The target was a DUF1631 domain-containing protein from Xanthomonadaceae.

Target sequence: MMTAPSPMGSPGRDPAQLQRAHDVALPAFGQAFAAVLARFDDVLFDRAGTAGASQLLFLDGMRELRRRRGDIAAAFNAHLERAWAALVLGLPLSAEATLSGQAEDGLSLVPEQVLESRLAVRNFASVMLRDFKPVLGRLDRRLGFIAGGLDLDADLDPVSPEHLGAAIHEGFADCELAPEVRLALIKLCERDLHAVIGKIYEKLDEHLVAAGVMPQMGASRRPAPPAARAGPPGQCAGHPAGGTARAAHGRRPGCGR

Starting minibinder sequence: MARARRPGQTPEEEAREFYFEMLLLLRRRGFIPPDTTDEEIARRVERLLEEWRRYARRRGRRR

Here is the predicted structure of the unmutated complex.
């Protein structure tokens, strides 16, 4: 086979599709997060009005967030861009490794407020994973397909709620916020991002369908015969049901970058 | 509604003005009794500043 660079029998990266998918989703998540940040003054102000002994913490939180708002938005976006860039390279980033800090700061003691923040963003992710389960399942498969046949899950998919939670955690990481204030802000993110996140997921999925990425995906799949695919996990087609190999492959032109 | 720190203003001066403005707004919104005087508000601001100094010292950070 001296002339055909990408035989149709194997998945390959599609950089153009990955770039278009990026442009649908990542700016929208950034704008949604920025809109929530724009509301923090009103929310923290109201909380300070009823906080009693905690009033200082909420007022000081308002000052801190006013000062750091640009940095918070930038750190949120930077995490999602890192996760997306890793997907493009075929080495998707683990949300859990980022959130646990094992890749970046595994030698430091973990302050109590960091532990509480991690728990709160995990709860955020759990709520979104539950509520958007069908579209998230389709997105994992479609994005994995154009990324070179990768087996994505909530930990590895850059647009997953776990990565959104990690991005929120990273956004506030350098802020001097009392634990009570930090928790309140993460709860605000959960409440106010919920509907817009779902809309972004549906828009991204519709875009991928319109672009011909696995356009016919059933609501459920028969279990894969185990003998045909008994290899260890980690292969891009190792999912149950060998579904990617049996799905109609869209164009996979030379996308392995 | 918070304000940016003015040129030459120390972090403590900025905090005092911010807390005073916020407590006046809380009074206007009904979270503090409307007959609370500006002098009482100023006294509450000074107590908040004492808490702020203790909190800022514990964090080991200066602005």
């Amino acid at each position: 086979m001296m002339t055909a660079p990408s035989p149709m029998g194997s998945p390959g990266r599609d950089p153009a599709q990955l770039q278009r998918a990026h442009d649908v989703a990542l700016p929208a998540f950034g704008q949604a997060f920025a809109a929530v940040l724009a509301r923090f003054d009103d929310v923290l102000f109201d909380r300070a009005g009823t906080a009693g002994a905690s009033q200082l913490l909420f007022l000081d939180g308002m000052r801190e967030l006013r000062r750091r708002r640009g940095d918070i938005a930038a750190a949120f976006n930077a995490h999602l861009e890192r996760a997306w860039a890793a997907l493009v390279l075929g080495l998707p980033l683990s949300a859990e490794a980022t959130l646990s800090g094992q890749a970046e700061d595994g030698l430091s003691l973990v302050p109590e407020q960091v532990l509480e923040s991690r728990l709160a963003v995990r709860n955020f992710a759990s709520v979104m994973l539950r509520d958007f389960k069908p579209v998230l399942g389709r997105l994992d498969r479609r994005l994995g397909f154009i990324a070179g046949g990768l087996d994505l899950d909530a930990d590895l998919d850059p647009v997953s709620p776990e990565h959104l939670g990690a991005a929120i955690h990273e956004g506030f990481a350098d802020c001097e916020l009392a634990p009570e204030v930090r928790l309140a802000l993460i709860k605000l993110c959960e409440r106010d991002l919920h509907a817009v996140i779902g809309k972004i997921y549906e828009k991204l999925d519709e875009h991928l369908v319109a672009a011909g990425v696995m356009p016919q995906m059933g609501a459920s799949r028969r279990p894969a015969p185990p003998a045909a695919r008994a290899g260890p996990p980690g292969q891009c087609a190792g999912h149950p049901a060998g579904g990617t190999a049996r799905a109609a492959h869209g164009r996979r032109p030379g996308c392995g970058r | 509604m918070a304000r940016a720190r003015r040129p030459g203003q120390t972090p403590e001066e900025e905090a005092r003005e911010f807390y005073f403005e916020m407590l006046l707004l809380l009074r206007r919104r009904g979270f503090i009794p409307p007959d609370t005087t500006d002098e009482e508000i100023a006294r509450r601001v000074e107590r908040l500043l004492e808490e702020w100094r203790r909190y800022a010292r514990r964090r080991g950070r200066r602005r």

Every structure and effect described here came from a computed prediction of the interface, not from measurement.

The first design made the binder replacements R3Q and L26M. Arg3, in a loop, had no stable target contact, while Leu26 in helix 1 lay against target Phe45 and Gly49. Predicted affinity increased, and this design became the baseline. Gln3 stayed free, whereas Met26 kept leucine's partners and added target Ala48, suggesting that a longer, flexible side chain suited this patch. Binder Phe31 also gained contact with target Phe45 as binder Arg29 lost it. Neither replacement was tested alone.

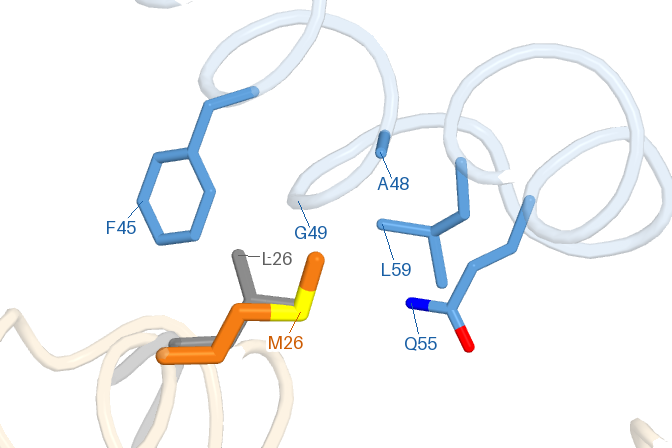
L26M near target Phe45, Ala48 and Gly49, with the old side chain gray, the new one orange and target residues blue. The close-ups each come from a single predicted structure, whose polar contacts are dashed; a bond that most other predictions lack is treated as absent in the text.

Next came A15K and M22Q in helix 1. Ala15 had grazed target Arg63, and Met22 had rested on target Phe45, Leu59 and Met62. Predicted affinity was essentially unchanged, and the baseline stood. Lys15 formed a salt bridge with target Asp60 but approached the like-charged target Arg63, while the more polar Gln22 lost target Met62. Gains and costs may have cancelled.

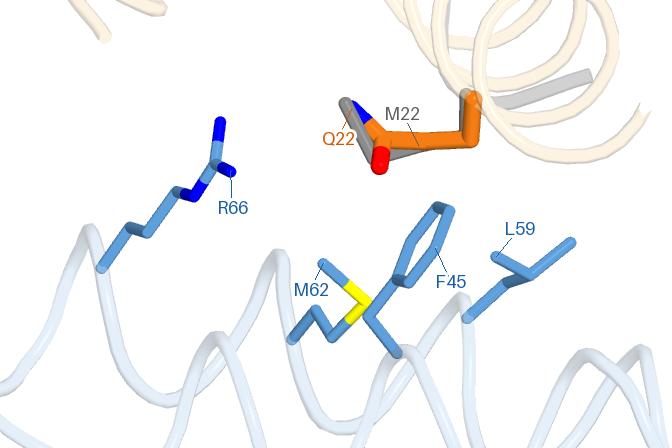
M22Q beside target Phe45, Leu59 and Met62.

In helix 2, E51F was paired with R59Y. Glu51 had only brushed target Leu56, whereas Arg59 had formed salt bridges with target Asp60 and Glu176. The calculation strongly disfavored the design. Neither aromatic ring found a lasting partner, and removing the positive charge from this acidic patch probably contributed to the loss.

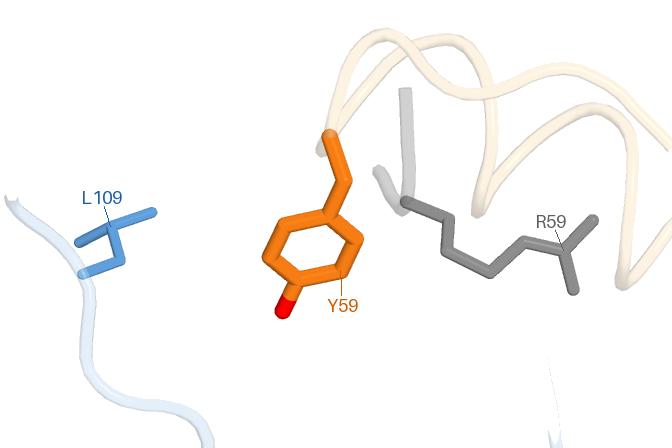
R59Y with target Leu109, the old binder overlaid on the new pose.

E14Q and E51Y changed binder Glu14, which had formed a salt bridge from helix 1 to target Arg63, and Glu51, at the edge of target Leu56. Predicted affinity decreased sharply. The binder could not be placed reliably, so lost charge pairing was a plausible cause but could not be separated from the added tyrosine.

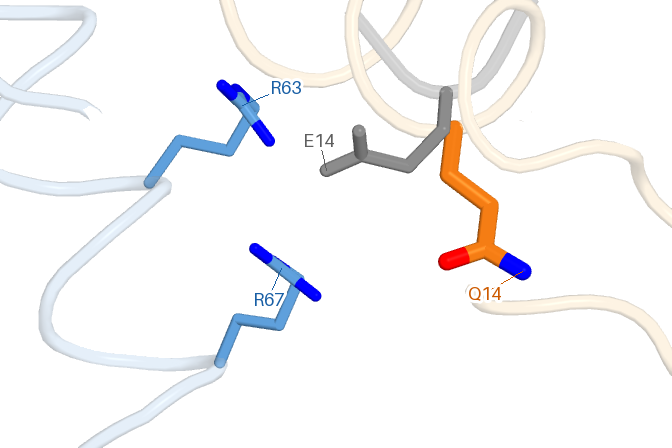
E14Q near target Arg63 and Arg67.

F18Q and M22Y altered neighboring turns of helix 1. Phe18 had contacted target Leu59, Met62, Arg63 and Arg66, and Met22 had met target Phe45, Leu59 and Met62. This pair was heavily disfavored by the calculation, and no dependable binding arrangement emerged. Glutamine may have been too polar for this surface, tyrosine too bulky, or both.

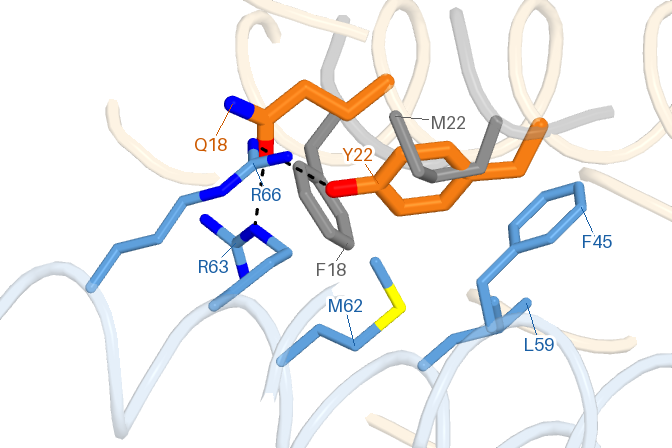
F18Q and M22Y among target Phe45, Leu59, Met62, Arg63 and Arg66.

Another design combined F18I with F31Y. Binder Phe18 had spanned target Leu59, Met62, Arg63 and Arg66, while Phe31, in the loop between the binder's helices, had covered target Phe45, Gly49 and Thr50. A large decrease in predicted affinity followed. Tyr31 preserved its contacts and added a hydrogen bond to target Asp46, but Ile18 lost target Leu59 and Met62. The shorter reach of isoleucine was therefore the likelier cause.

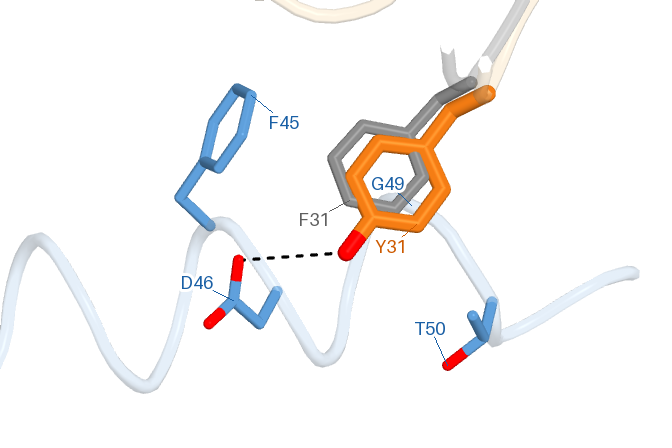
F31Y beside target Phe45, Asp46, Gly49 and Thr50.

E14R and F31L replaced the glutamate paired with target Arg63 and the loop ring lying over target Phe45, Gly49 and Thr50. Predicted affinity decreased greatly. Arg14 made no persistent contact, and Leu31 no longer reached target Thr50. Both reversing the charge opposite an arginine and shrinking the loop side chain could have been costly.

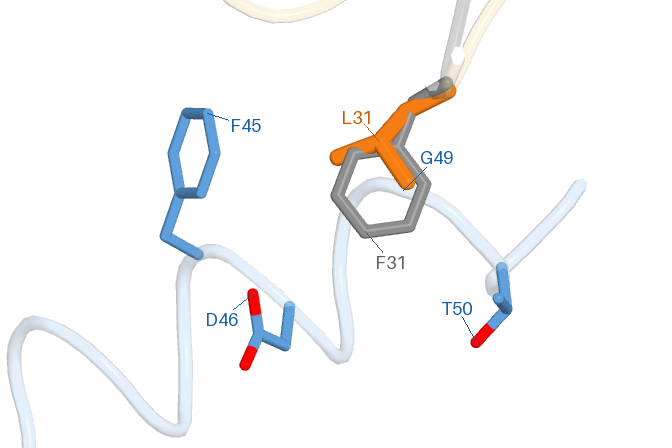
F31L beside target Phe45, Asp46, Gly49 and Thr50.

F18R was then tried with E51F. Binder Phe18 had sat among target Leu59, Met62, Arg63 and Arg66, and Glu51 had skimmed target Leu56. The design was strongly disfavored by the calculation, which gave no trustworthy placement. Arg18 would have brought positive charge to a partly nonpolar site flanked by target arginines, a probable mismatch, although Phe51 may also have mattered.

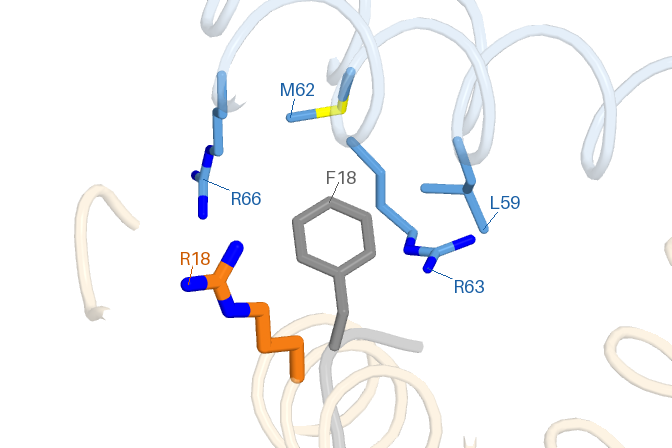
F18R overlaid on the earlier design's pose, with target Leu59, Met62, Arg63 and Arg66.

M22F and F31T changed binder residues that shared target Phe45. Met22 had also touched target Leu59 and Met62, and Phe31 target Gly49 and Thr50. Predicted affinity decreased steeply, and the binder's position became uncertain. A rigid ring may have fitted poorly where methionine could bend, while threonine offered little surface to replace the loop's ring.

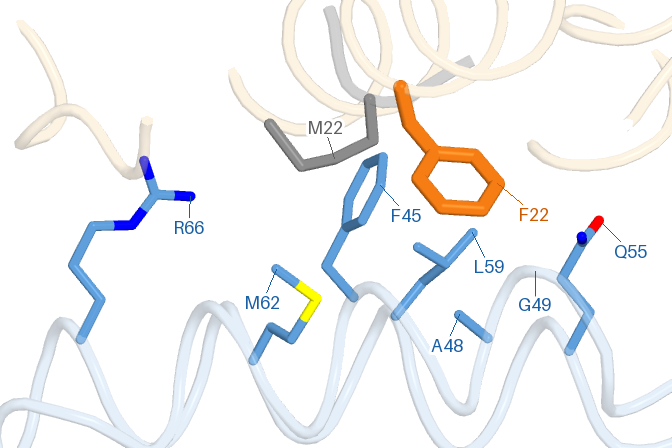
M22F near target Phe45, Leu59 and Met62.

The next design carried Y19F in helix 1 and R44H in helix 2. Tyr19 had lain against target Leu56, Leu59 and Arg63, while Arg44 had no regular partner. The calculation favored this design, which became the baseline. Phe19 retained tyrosine's contacts, and His44 formed a hydrogen bond with target Gln55. Binder Ala15, Phe31 and Trp52 also gained contact with target Arg63, Asp46 and Leu56, respectively. Removing a hydroxyl beside the leucines, adding the hydrogen bond, or both could explain the gain.

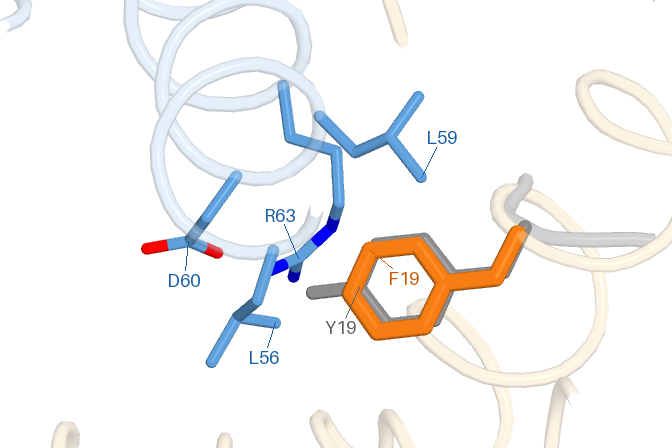
Y19F among target Leu56, Leu59, Asp60 and Arg63.

L23M and E51Y changed peripheral binder residues, with Leu23 in helix 1 grazing target Gln55 and Glu51 grazing target Leu56. Predicted affinity decreased relative to the new baseline. Both new side chains remained marginal, so the contacts did not explain the result.

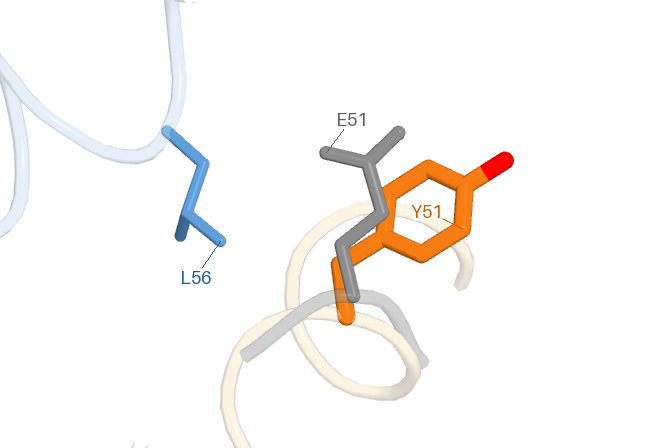
E51Y beside target Leu56.

M26F was combined with F31Y. Binder Met26 had contacted target Phe45, Ala48 and Gly49, and Phe31 had covered target Phe45, Asp46, Gly49 and Thr50. The calculation showed no clear preference, and the baseline was retained. Phe26 additionally reached target Gln55, Tyr31 hydrogen-bonded to target Asp46, and binder Arg29 regained target Phe45. This region appeared to accept larger side chains without rewarding the extra contacts.

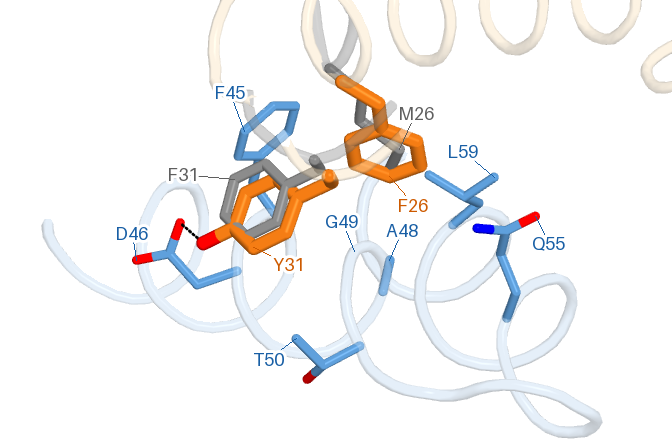
M26F and F31Y near target Phe45, Asp46, Ala48, Gly49 and Gln55.

F18A and L48Y involved both binder helices. Phe18 had engaged target Met62, Arg63 and Arg66, and Leu48 in helix 2 had leaned on target Leu56. Predicted affinity decreased drastically, leaving no credible model of the complex. Alanine presumably left the ring's site unfilled, though the larger Tyr48 could have contributed.

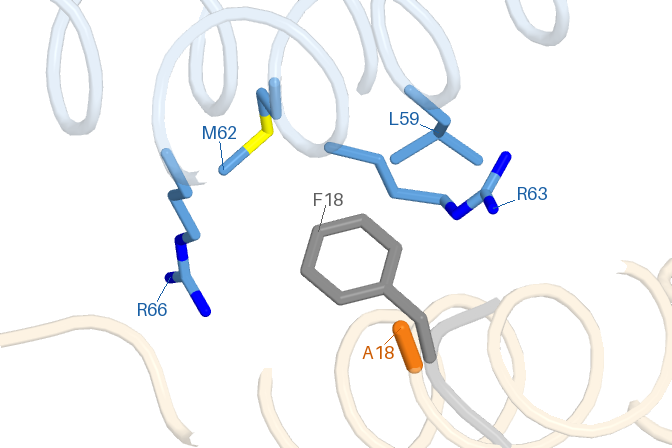
F18A overlaid on the earlier design's pose, with target Leu59, Met62, Arg63 and Arg66.

A15V accompanied F31Y in another design. Binder Ala15 had touched target Arg63, and Phe31 had lain over target Phe45, Asp46, Gly49 and Thr50. Predicted affinity held about level, so neither replacement was kept. Val15 maintained alanine's contact and Tyr31 again hydrogen-bonded to target Asp46, but binder Phe19 and Trp52 lost packing against target Arg63 and Asp60, respectively. Tyr31 again seemed tolerated, further implicating F18I in the earlier loss.

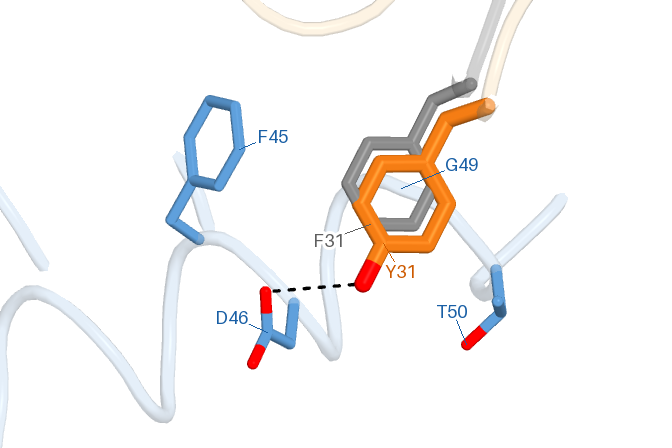
F31Y with target Phe45, Asp46, Gly49 and Thr50.

A2I and L48Y replaced a binder loop alanine that had brushed target Arg66 and the leucine resting on target Leu56. The calculation disfavored them by a wide margin. Ile2 had no stable contact, while Tyr48 reached target Leu56, Leu57 and Asp60, hydrogen-bonding to the last. The binder shifted, its Phe31 losing target Asp46 and Thr50 and its His44 losing the bond to target Gln55. Accommodating tyrosine probably pulled other parts of the interface out of register.

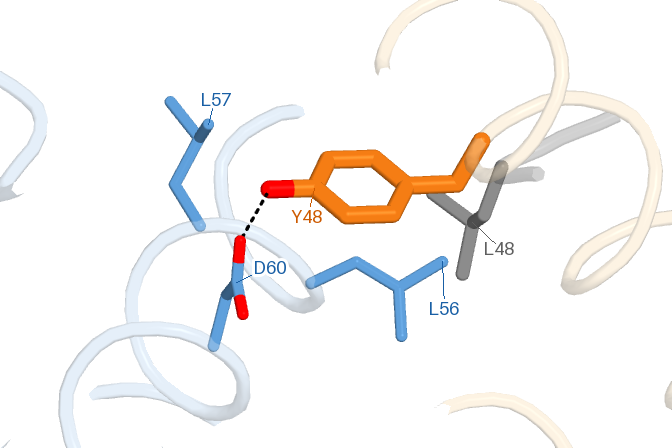
L48Y with target Leu56, Leu57 and Asp60, the old binder overlaid on the new pose.

F18W was paired with R63K. Binder Phe18 had contacted target Met62, Arg63 and Arg66, while the binder's own terminal Arg63 had no steady partner. Predicted affinity decreased. Lys63 remained free, and Trp18 kept the ring's contacts and added a hydrogen bond to the backbone of target Leu59. However, binder Ala15 and Phe19 both lost target Arg63, suggesting that the larger ring disturbed its neighbors.

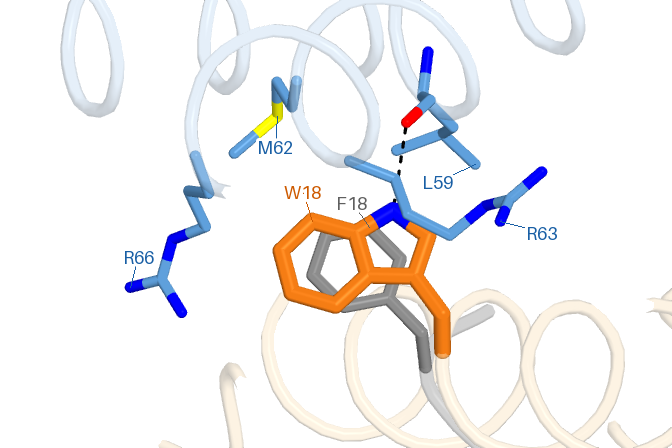
F18W among target Leu59, Met62, Arg63 and Arg66.

The best design overall carried R3Q, Y19F, L26M and R44H. The calculation strongly favored it over the starting binder, and its interface was predicted with confidence.

Final sequence: MAQARRPGQTPEEEAREFFFEMLLLMRRRGFIPPDTTDEEIARHVERLLEEWRRYARRRGRRR

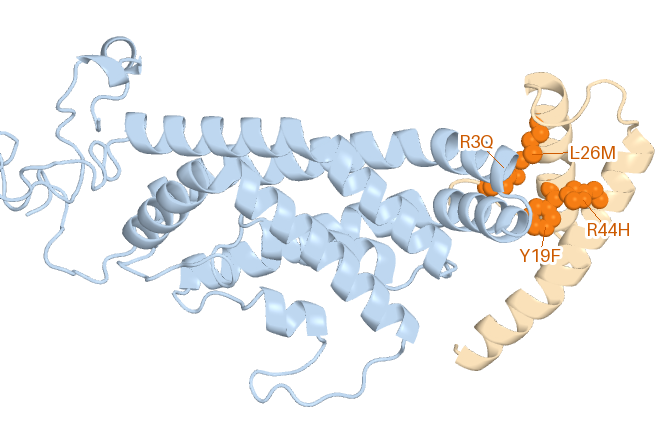
The whole final complex, with the target pale blue, the binder pale orange and side chains that differ from the start as orange spheres.

Overall, the predictions favored a nonpolar face on binder helix 1, with Phe18 against target Met62, Arg63 and Arg66, Phe19 against target Leu56 and Leu59, and Met22, Leu25 and Met26 around target Phe45. An aromatic ring at binder position 31 extended this face, and both tyrosine there and phenylalanine at position 26 appeared tolerated. On helix 2, Leu48 and Trp52 covered target Leu56, and Tyr55 met target Leu57 and Ala178. The favored polar pairings were binder Glu14 with target Arg63, binder Arg59 with target Asp60 and Glu176, and binder His44 with target Gln55.

The calculation disfavored designs that removed the charge-paired binder Glu14 or Arg59, replaced Phe18, shrank Phe31, or put aromatic rings at binder positions 22, 48 or 51. Because replacements came in pairs, these individual preferences remained inferences. Added hydrogen bonds did not increase predicted affinity when existing packing was lost elsewhere.